# An antibody Fv against a bacterial WYL domain-containing protein

The binder covers a largely polar surface of a bacterial WYL domain-containing protein, built from strands, loops and short helices. Lysines and arginines occupy much of it, with acidic and hydrophobic residues among them. The structures are computed, and the verdicts reflect predicted interface quality rather than measured affinity.

Target: MVNTHDLIAQAIREKKQITAYYQDYFREMCPHALGTKKGKPQALFYQFGGESSKGQVFPGSDTNWRCIPIEGLVGVTIREGEWYTANNHSRAQTCIDYIEVEVSI

Starting Fv: VH: EVKLVESGGGLVKPGGSLKLSCAASGFKLSHYETSWVRQTPEKRLEWVVSIDPLGYATYLDSVKGRFTVSRDNARNILYLQMTSLRSEDTAMYFCARLPEFDVDSGYYIDVWGAGTSVTVSS VL: DVLMTQTPLSLPVSLGDQASISCRSSQTLQSNRGTNNLDWFLQKPGQSPKLLIYKSPYRYSGVPDRFSGSGSGTDFTLKISRVEAEDLGVYYCFQDFTAVDTFGGGTKLEIK

Predicted starting complex, target first:
Amino acid sequence: MVNTHDLIAQAIREKKQITAYYQDYFREMCPHALGTKKGKPQALFYQFGGESSKGQVFPGSDTNWRCIPIEGLVGVTIREGEWYTANNHSRAQTCIDYIEVEVSI
Amino acid sequence: EVKLVESGGGLVKPGGSLKLSCAASGFKLSHYETSWVRQTPEKRLEWVVSIDPLGYATYLDSVKGRFTVSRDNARNILYLQMTSLRSEDTAMYFCARLPEFDVDSGYYIDVWGAGTSVTVSS
Amino acid sequence: DVLMTQTPLSLPVSLGDQASISCRSSQTLQSNRGTNNLDWFLQKPGQSPKLLIYKSPYRYSGVPDRFSGSGSGTDFTLKISRVEAEDLGVYYCFQDFTAVDTFGGGTKLEIK
């Protein structure tokens, strides 16, 4: 069985979508980076669908980036689909100190 | 309005105990990483403990085994249980918060409470 | 633990002066992708600290552009291009790169 870490790493390498629950919200996301913050596993996602504490999520808003401690993800599924991103992560992402896997341009 | 209000400070003898509270309003405490930070009488700032949304806590070495952070999600209160208090624990204790997950993917302290004073003295 | 050394401890200025505050860490704060895990806070008299700069050099929302961060790795600088009365207080650098977070000792900006 492939664990959450390996599914996310695979999705980053293959530019595939991830679906999961985090904090009881169903989220549709494109993973961009996987690594650690203070030794805790973290991943950076672009959320393009599903829901958040702020309601339904659509691509192209100011608040699509999610940095998630991957141990909090439930029901993780990898799937084919359109790759969603923004032109930049406009600031250096700040939630991952040691990047293990990062999406290729 | 996002707000953090600390309470429970006071005067205690060395070896004593206190439990600090941080009442949060305007956000769900359990969805944020939060911290206790203290300021000594000499105005030095010292990080004490952080607790993440999953409940994992990391402590300053000098308080490990003496201090315990916890949350009451129903009341939206962060606690700091302090035991075996020493004179060097005398400080103003602040509750602090990192940004909302669904608004900002940043990792920095953006909200502080006003603090509660703890004095450990014979 | 990472030692954070701030200089000067006290910085007397006239209003309108440029001010410069140094922070040095005992180990690199730079991630493997170049992010500097160094923040700057201002604590005004009677208030809690407030964020100015996060992950140097990025200015926090609402912070005036007379504040700027620079440096990398182990050596960081906060500059104020024209000091105003509202800028007076104690400035702290802060790192959260290691498991234990640490603050610098503070720099008091005051009118001479």

Binder residues carry HC (heavy chain) or LC (light chain), numbered sequentially along each chain; unprefixed residues are the target's. Each mutant is built on, and compared with, the incumbent, the best design so far.

## The lysines and the Asp97 strand

The first mutant, HC p.Asp52Glu with HC p.Val103Ala, scores below the starting design. In CDR-H2, the longer glutamate loses the salt bridge to Lys40, suggesting that reach matters as well as charge. In CDR-H3, alanine only grazes Lys54 and Thr63, as valine does.

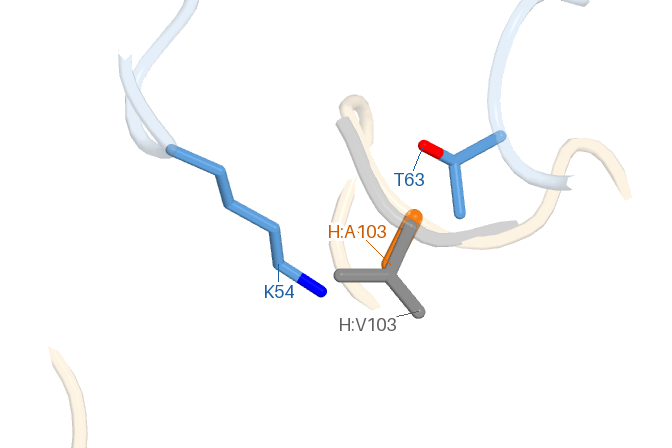
HC p.Val103Ala near Lys54 and Thr63, with the old side chain gray, the new one orange and target residues blue. Only one of the repeated predictions is pictured each time, with dashes for its possible hydrogen bonds; the text counts only contacts that most of the models share.

HC p.Glu100Trp with LC p.Ser31Ile is predicted to be damaging. Tryptophan lies against Gln42, Cys67 and Pro69 but gives up glutamate's bonds to Ser53 and Lys54. In CDR-L1, isoleucine adds contact with Tyr98, while neighbouring LC Asn32 loses its hydrogen bonds to the Asp97 and Ile99 backbone. The added packing apparently cannot repay the polar losses.

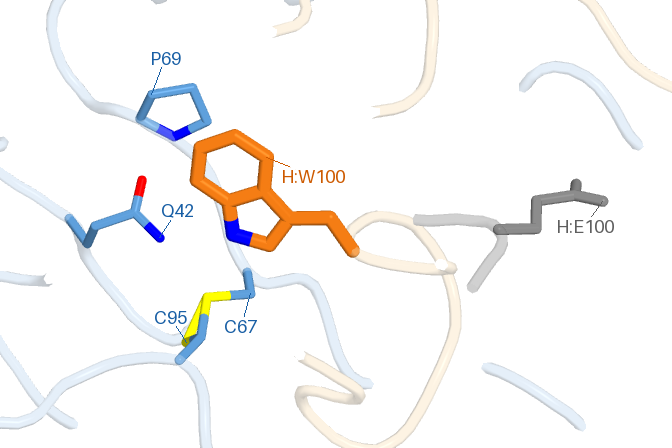
HC p.Glu100Trp with Gln42, Cys67 and Pro69, the old binder overlaid on the new pose.

LC p.Thr98Asp, in CDR-L3, is predicted to be tolerated, scoring level with the incumbent, which stays. Neither side chain does more than brush Lys38, so the new charge gains no salt bridge.

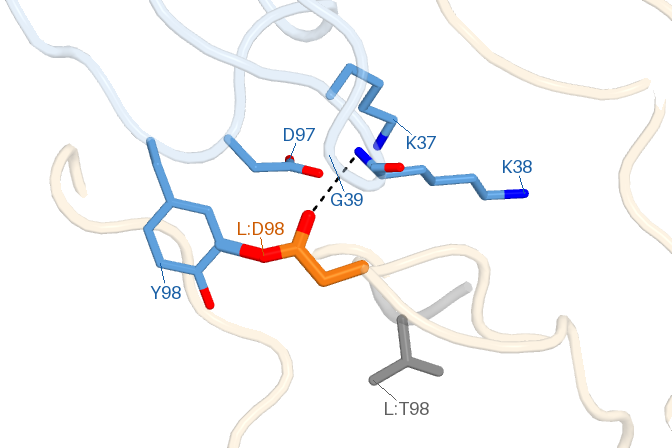
LC p.Thr98Asp near Lys37 and Lys38.

Combining HC p.Ser105Asn, LC p.Ser31Trp and LC p.Arg33Asp scores far below the incumbent. The pose shifts, HC Asn105 leaves Trp65, and LC Trp31 sits on Gln93 instead of Asp97. Reversing the charge at LC 33 removes the Glu102 salt bridge and the Ile99 packing, plausibly part of the cost.

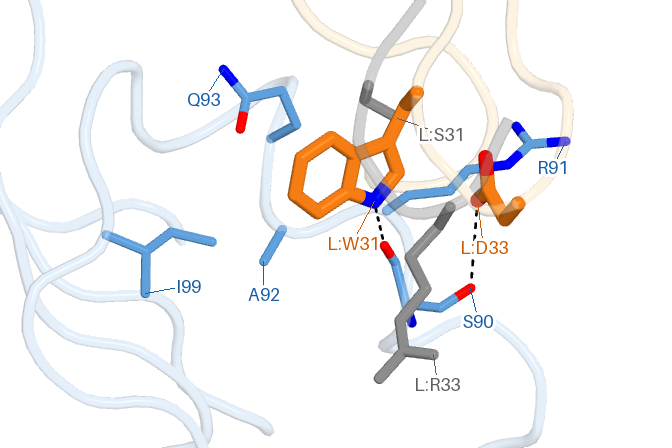
LC p.Arg33Asp and LC p.Ser31Trp with Arg91, Gln93 and Ile99, the old binder overlaid on the new pose.

HC p.His31Arg, LC p.Asp96Gly and LC p.Ala99Leu together are predicted to be severely damaging. The CDR-H1 arginine trades Gln23 for Tyr25 and Ser53, and both CDR-L3 positions remain marginal. Elsewhere, hydrogen bonds to Glu71, Asp97 and Lys37 disappear, perhaps because glycine loosens the loop arrangement.

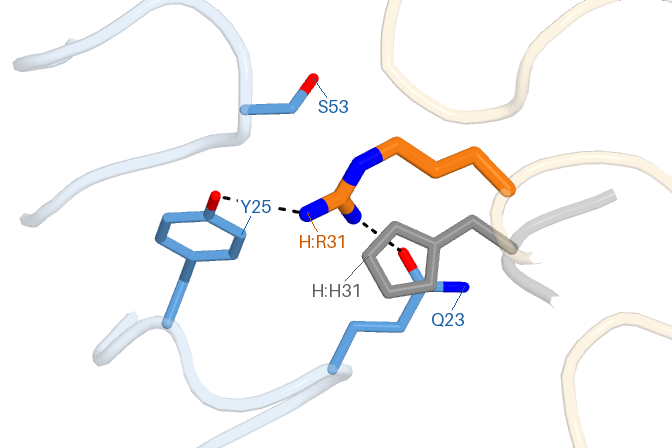
HC p.His31Arg with Gln23, Tyr25 and Ser53.

LC p.Phe97Leu is predicted to be advantageous and becomes the incumbent. Leucine rests on Asp97 and Tyr98 just as phenylalanine does. The ring is evidently dispensable, though the contacts do not explain the gain.

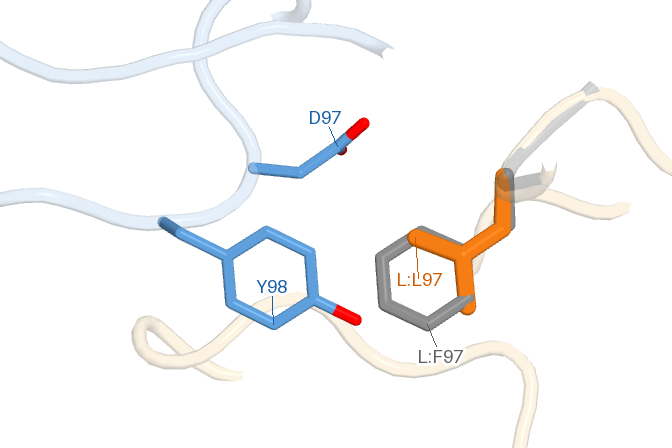
LC p.Phe97Leu against Asp97 and Tyr98.

## The Glu71 patch and CDR-H3

Pairing HC p.Leu54His with LC p.Thr98Asp scores far below the incumbent. Histidine hydrogen-bonds to Tyr22 but abandons leucine's packing on Pro69 and Glu71, and HC Tyr56 loses its bond to Glu71. Since the aspartate alone was neutral earlier, suspicion falls on the histidine.

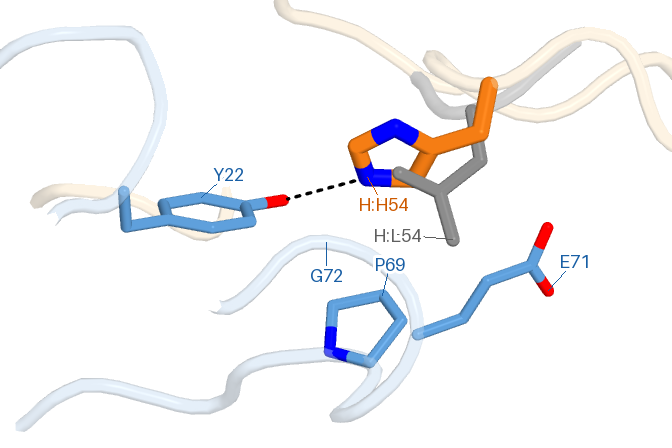
HC p.Leu54His among Tyr22, Pro69, Glu71 and Gly72.

HC p.Tyr56Phe with LC p.Ser31Gln is predicted to be strongly damaging. Without its hydroxyl, the ring cannot hydrogen-bond to Glu71. Glutamine gains a bond to Asp97, but the pose shifts and LC Asn32 loses its backbone pairing with that residue. Either edit could be responsible.

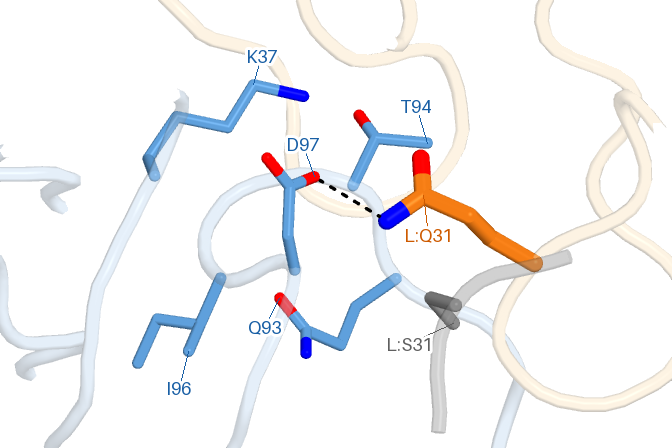
LC p.Ser31Gln near Lys37, Ile96 and Asp97.

The double mutant HC p.Phe101Arg and HC p.Tyr107Arg scores far below the incumbent. The phenylalanine had rested on Tyr22, Arg66 and Cys67, and the tyrosine on Lys37 and Lys38. The mutant cannot be placed reliably, so its contacts are unknown, though repulsion from this basic surface is a reasonable guess.

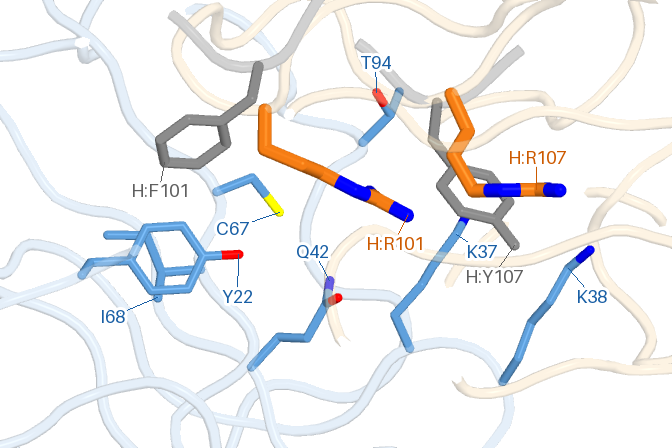
HC p.Phe101Arg and HC p.Tyr107Arg with Tyr22, Lys37, Lys38 and Cys67.

HC p.Val103Ser with HC p.Gly106Val scores above the incumbent and replaces it. Serine settles against Lys54, while valine only skims Arg91, Ala92 and Thr94. Nearby, HC Asp102 gains a backbone hydrogen bond to Arg66, and HC Ser105 gains one to Thr94. The pair may seat CDR-H3 better, but their contributions cannot be separated.

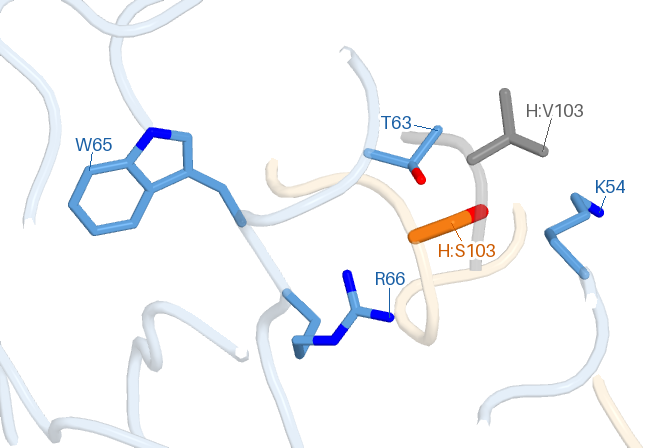
HC p.Val103Ser with Lys54, Thr63 and Arg66.

## Around Lys38, Ile99 and Glu102

On its own, LC p.Ala99Leu is predicted to be tolerated, with no gain, and is not kept. Both residues sit at the fringe of Lys38. The earlier triple mutant containing it therefore probably suffered from its other edits.

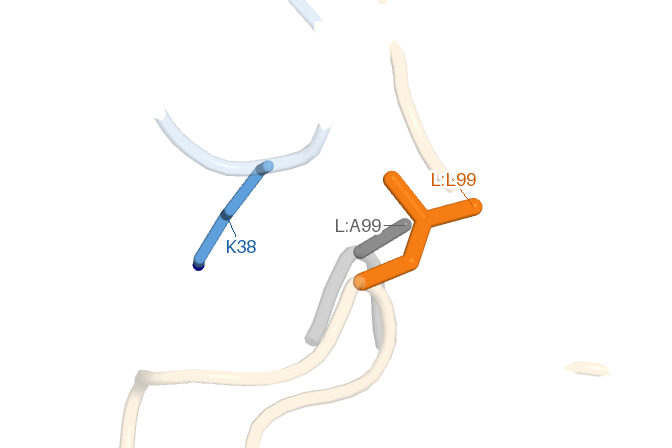
LC p.Ala99Leu beside Lys38.

HC p.His31Arg, HC p.Tyr107Asn and LC p.Arg33Ser together score far below the incumbent. Arginine again reaches Tyr25 and Ser53. Asparagine loses tyrosine's packing on Lys37 and Lys38 and its backbone bond to Thr94. Serine keeps Ile99 and bonds to the Ile96 backbone, but forfeits the Glu102 salt bridge.

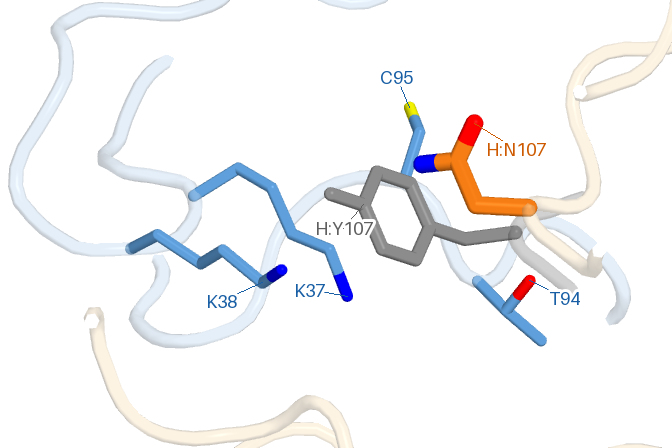
HC p.Tyr107Asn near Lys37, Lys38, Thr94 and Cys95.

The single edit LC p.Arg33Asn is predicted to be damaging. A hydrogen bond to the Ile96 backbone replaces both the Ile99 packing and the Glu102 salt bridge. This isolates the position, and suggests that arginine's long, charged side chain suits these two partners.

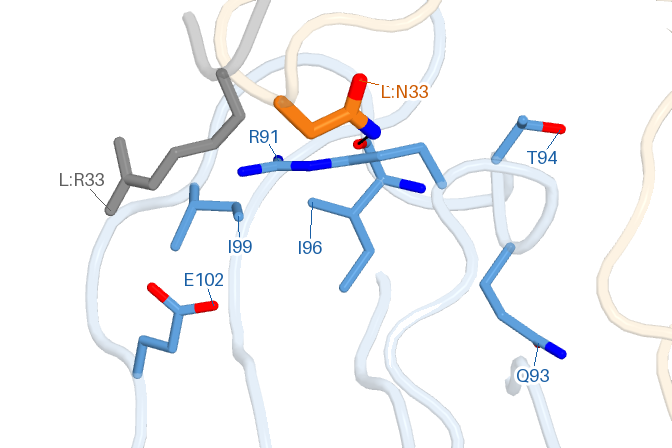
LC p.Arg33Asn with Ile96, Ile99 and Glu102.

A mutant carrying HC p.Tyr107Asp, LC p.Arg33Asn and LC p.Thr35Tyr scores below the incumbent. Aspartate forms a salt bridge with Lys37 but also approaches the like charge of Asp97. The new tyrosine covers Ala92 and Thr94, which threonine scarcely reached. Glu102 again loses its partner, and the asparagine alone might account for the decline.

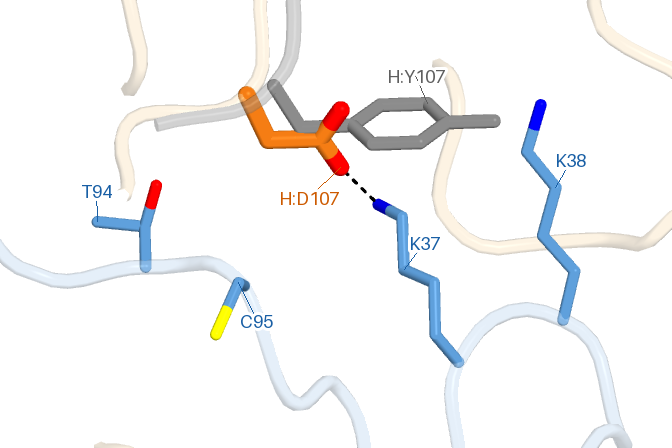
HC p.Tyr107Asp near Lys37, Lys38 and Thr94.

HC p.Leu54Phe, LC p.Arg33Lys and the framework edit LC p.Tyr54Gly are jointly predicted to be damaging. Phenylalanine retains leucine's contacts and adds Tyr22, while glycine drops a faint contact with Arg91. Lysine keeps the charge and the Ile99 packing but misses Glu102, so a positive charge alone may not suffice.

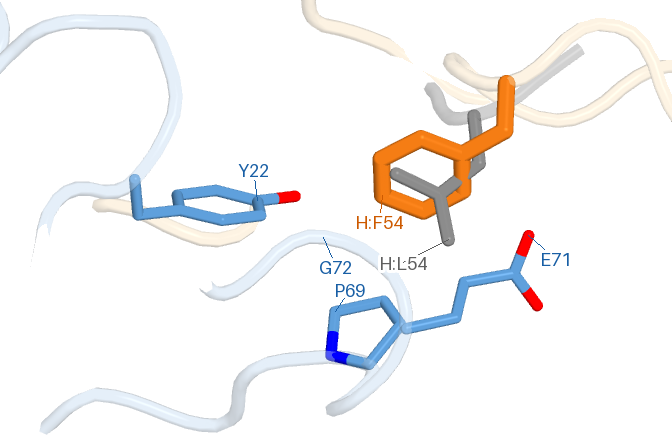
HC p.Leu54Phe with Tyr22, Pro69, Glu71 and Gly72.

## The Arg66 and Tyr98 regions

HC p.Thr58Ser, HC p.Phe101Ala and LC p.Ser31Gly together score above the incumbent and are carried forward. HC 58 stays clear of the target with either residue. In the incumbent, phenylalanine's only firm contact is a backbone bond to Cys67; alanine merely brushes that area, and glycine eases off Asp97. The backbone bonds gained earlier with Arg66 and Thr94 also go. Smaller residues may relieve crowding, but the contacts leave the gain unexplained.

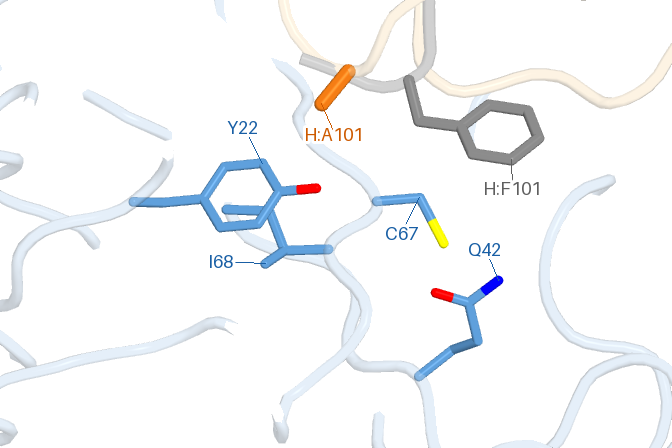
HC p.Phe101Ala with Tyr22, Cys67 and Ile68.

The reversion LC p.Leu97Phe is predicted to be tolerated, about equal to the incumbent, so leucine stays. The ring adds Tyr98 contact, while LC Asp96 loses a backbone bond to Lys37. Leucine's earlier advantage thus seems to depend on its background.

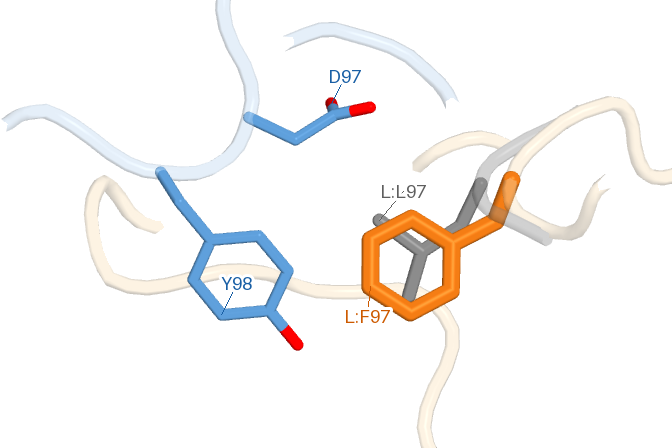
LC p.Leu97Phe against Asp97 and Tyr98.

HC p.Asp102Tyr, LC p.Asn32Tyr and LC p.Asp96Glu are together predicted to be severely damaging. HC Tyr102 touches Trp65 but surrenders salt bridges to Arg27 and Arg66 and hydrogen bonds to Ser53. LC Tyr32 bonds to Glu102 instead of the Asp97 and Ile99 backbone, and LC Glu96 loses the Lys37 salt bridge. With these anchors removed together, blame cannot be divided.

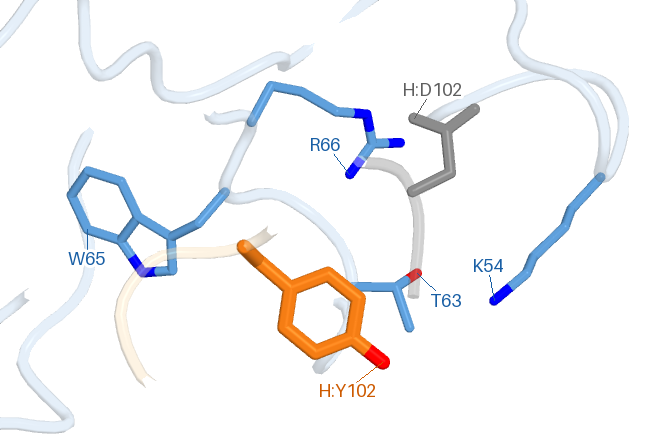
HC p.Asp102Tyr with Lys54, Trp65 and Arg66, the old binder overlaid on the new pose.

## The whole interface

The best design scores far above the start and has a confidently predicted interface. It carries HC p.Thr58Ser, HC p.Phe101Ala, HC p.Val103Ser, HC p.Gly106Val, LC p.Ser31Gly and LC p.Phe97Leu.

Final Fv: VH: EVKLVESGGGLVKPGGSLKLSCAASGFKLSHYETSWVRQTPEKRLEWVVSIDPLGYASYLDSVKGRFTVSRDNARNILYLQMTSLRSEDTAMYFCARLPEADSDSVYYIDVWGAGTSVTVSS VL: DVLMTQTPLSLPVSLGDQASISCRSSQTLQGNRGTNNLDWFLQKPGQSPKLLIYKSPYRYSGVPDRFSGSGSGTDFTLKISRVEAEDLGVYYCFQDLTAVDTFGGGTKLEIK

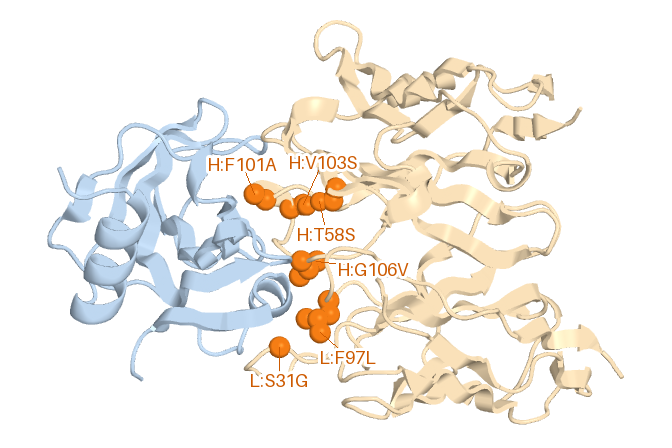
The final complex, target pale blue and binder pale orange, with side chains that differ from the start as orange spheres.

The predictions favor carboxylates facing the target's basic residues: HC Asp102 at Arg27 and Arg66, HC Asp52 at Lys40, HC Asp104 at Arg91, LC Asp96 at Lys37 and LC Asp101 at Lys38. The acidic side calls for LC Arg33 spanning Ile99 and Glu102, LC Asn32 bonded to the Asp97 and Ile99 backbone, and the HC Tyr56 hydroxyl at Glu71. Packing comes from HC Leu54 on Pro69, HC Tyr107 on Lys37, and leucine or phenylalanine at LC 97.

The best model has small residues at HC 101, HC 103 and LC 31, and valine at HC 106. The predictions discourage replacing LC Arg33, enlarging LC 31, adding arginines to CDR-H3, lengthening the anchoring aspartates, and trading polar bonds for aromatic bulk. Of these warnings, only the first rests on a single-edit comparison; the others are inferred from edits made in combination.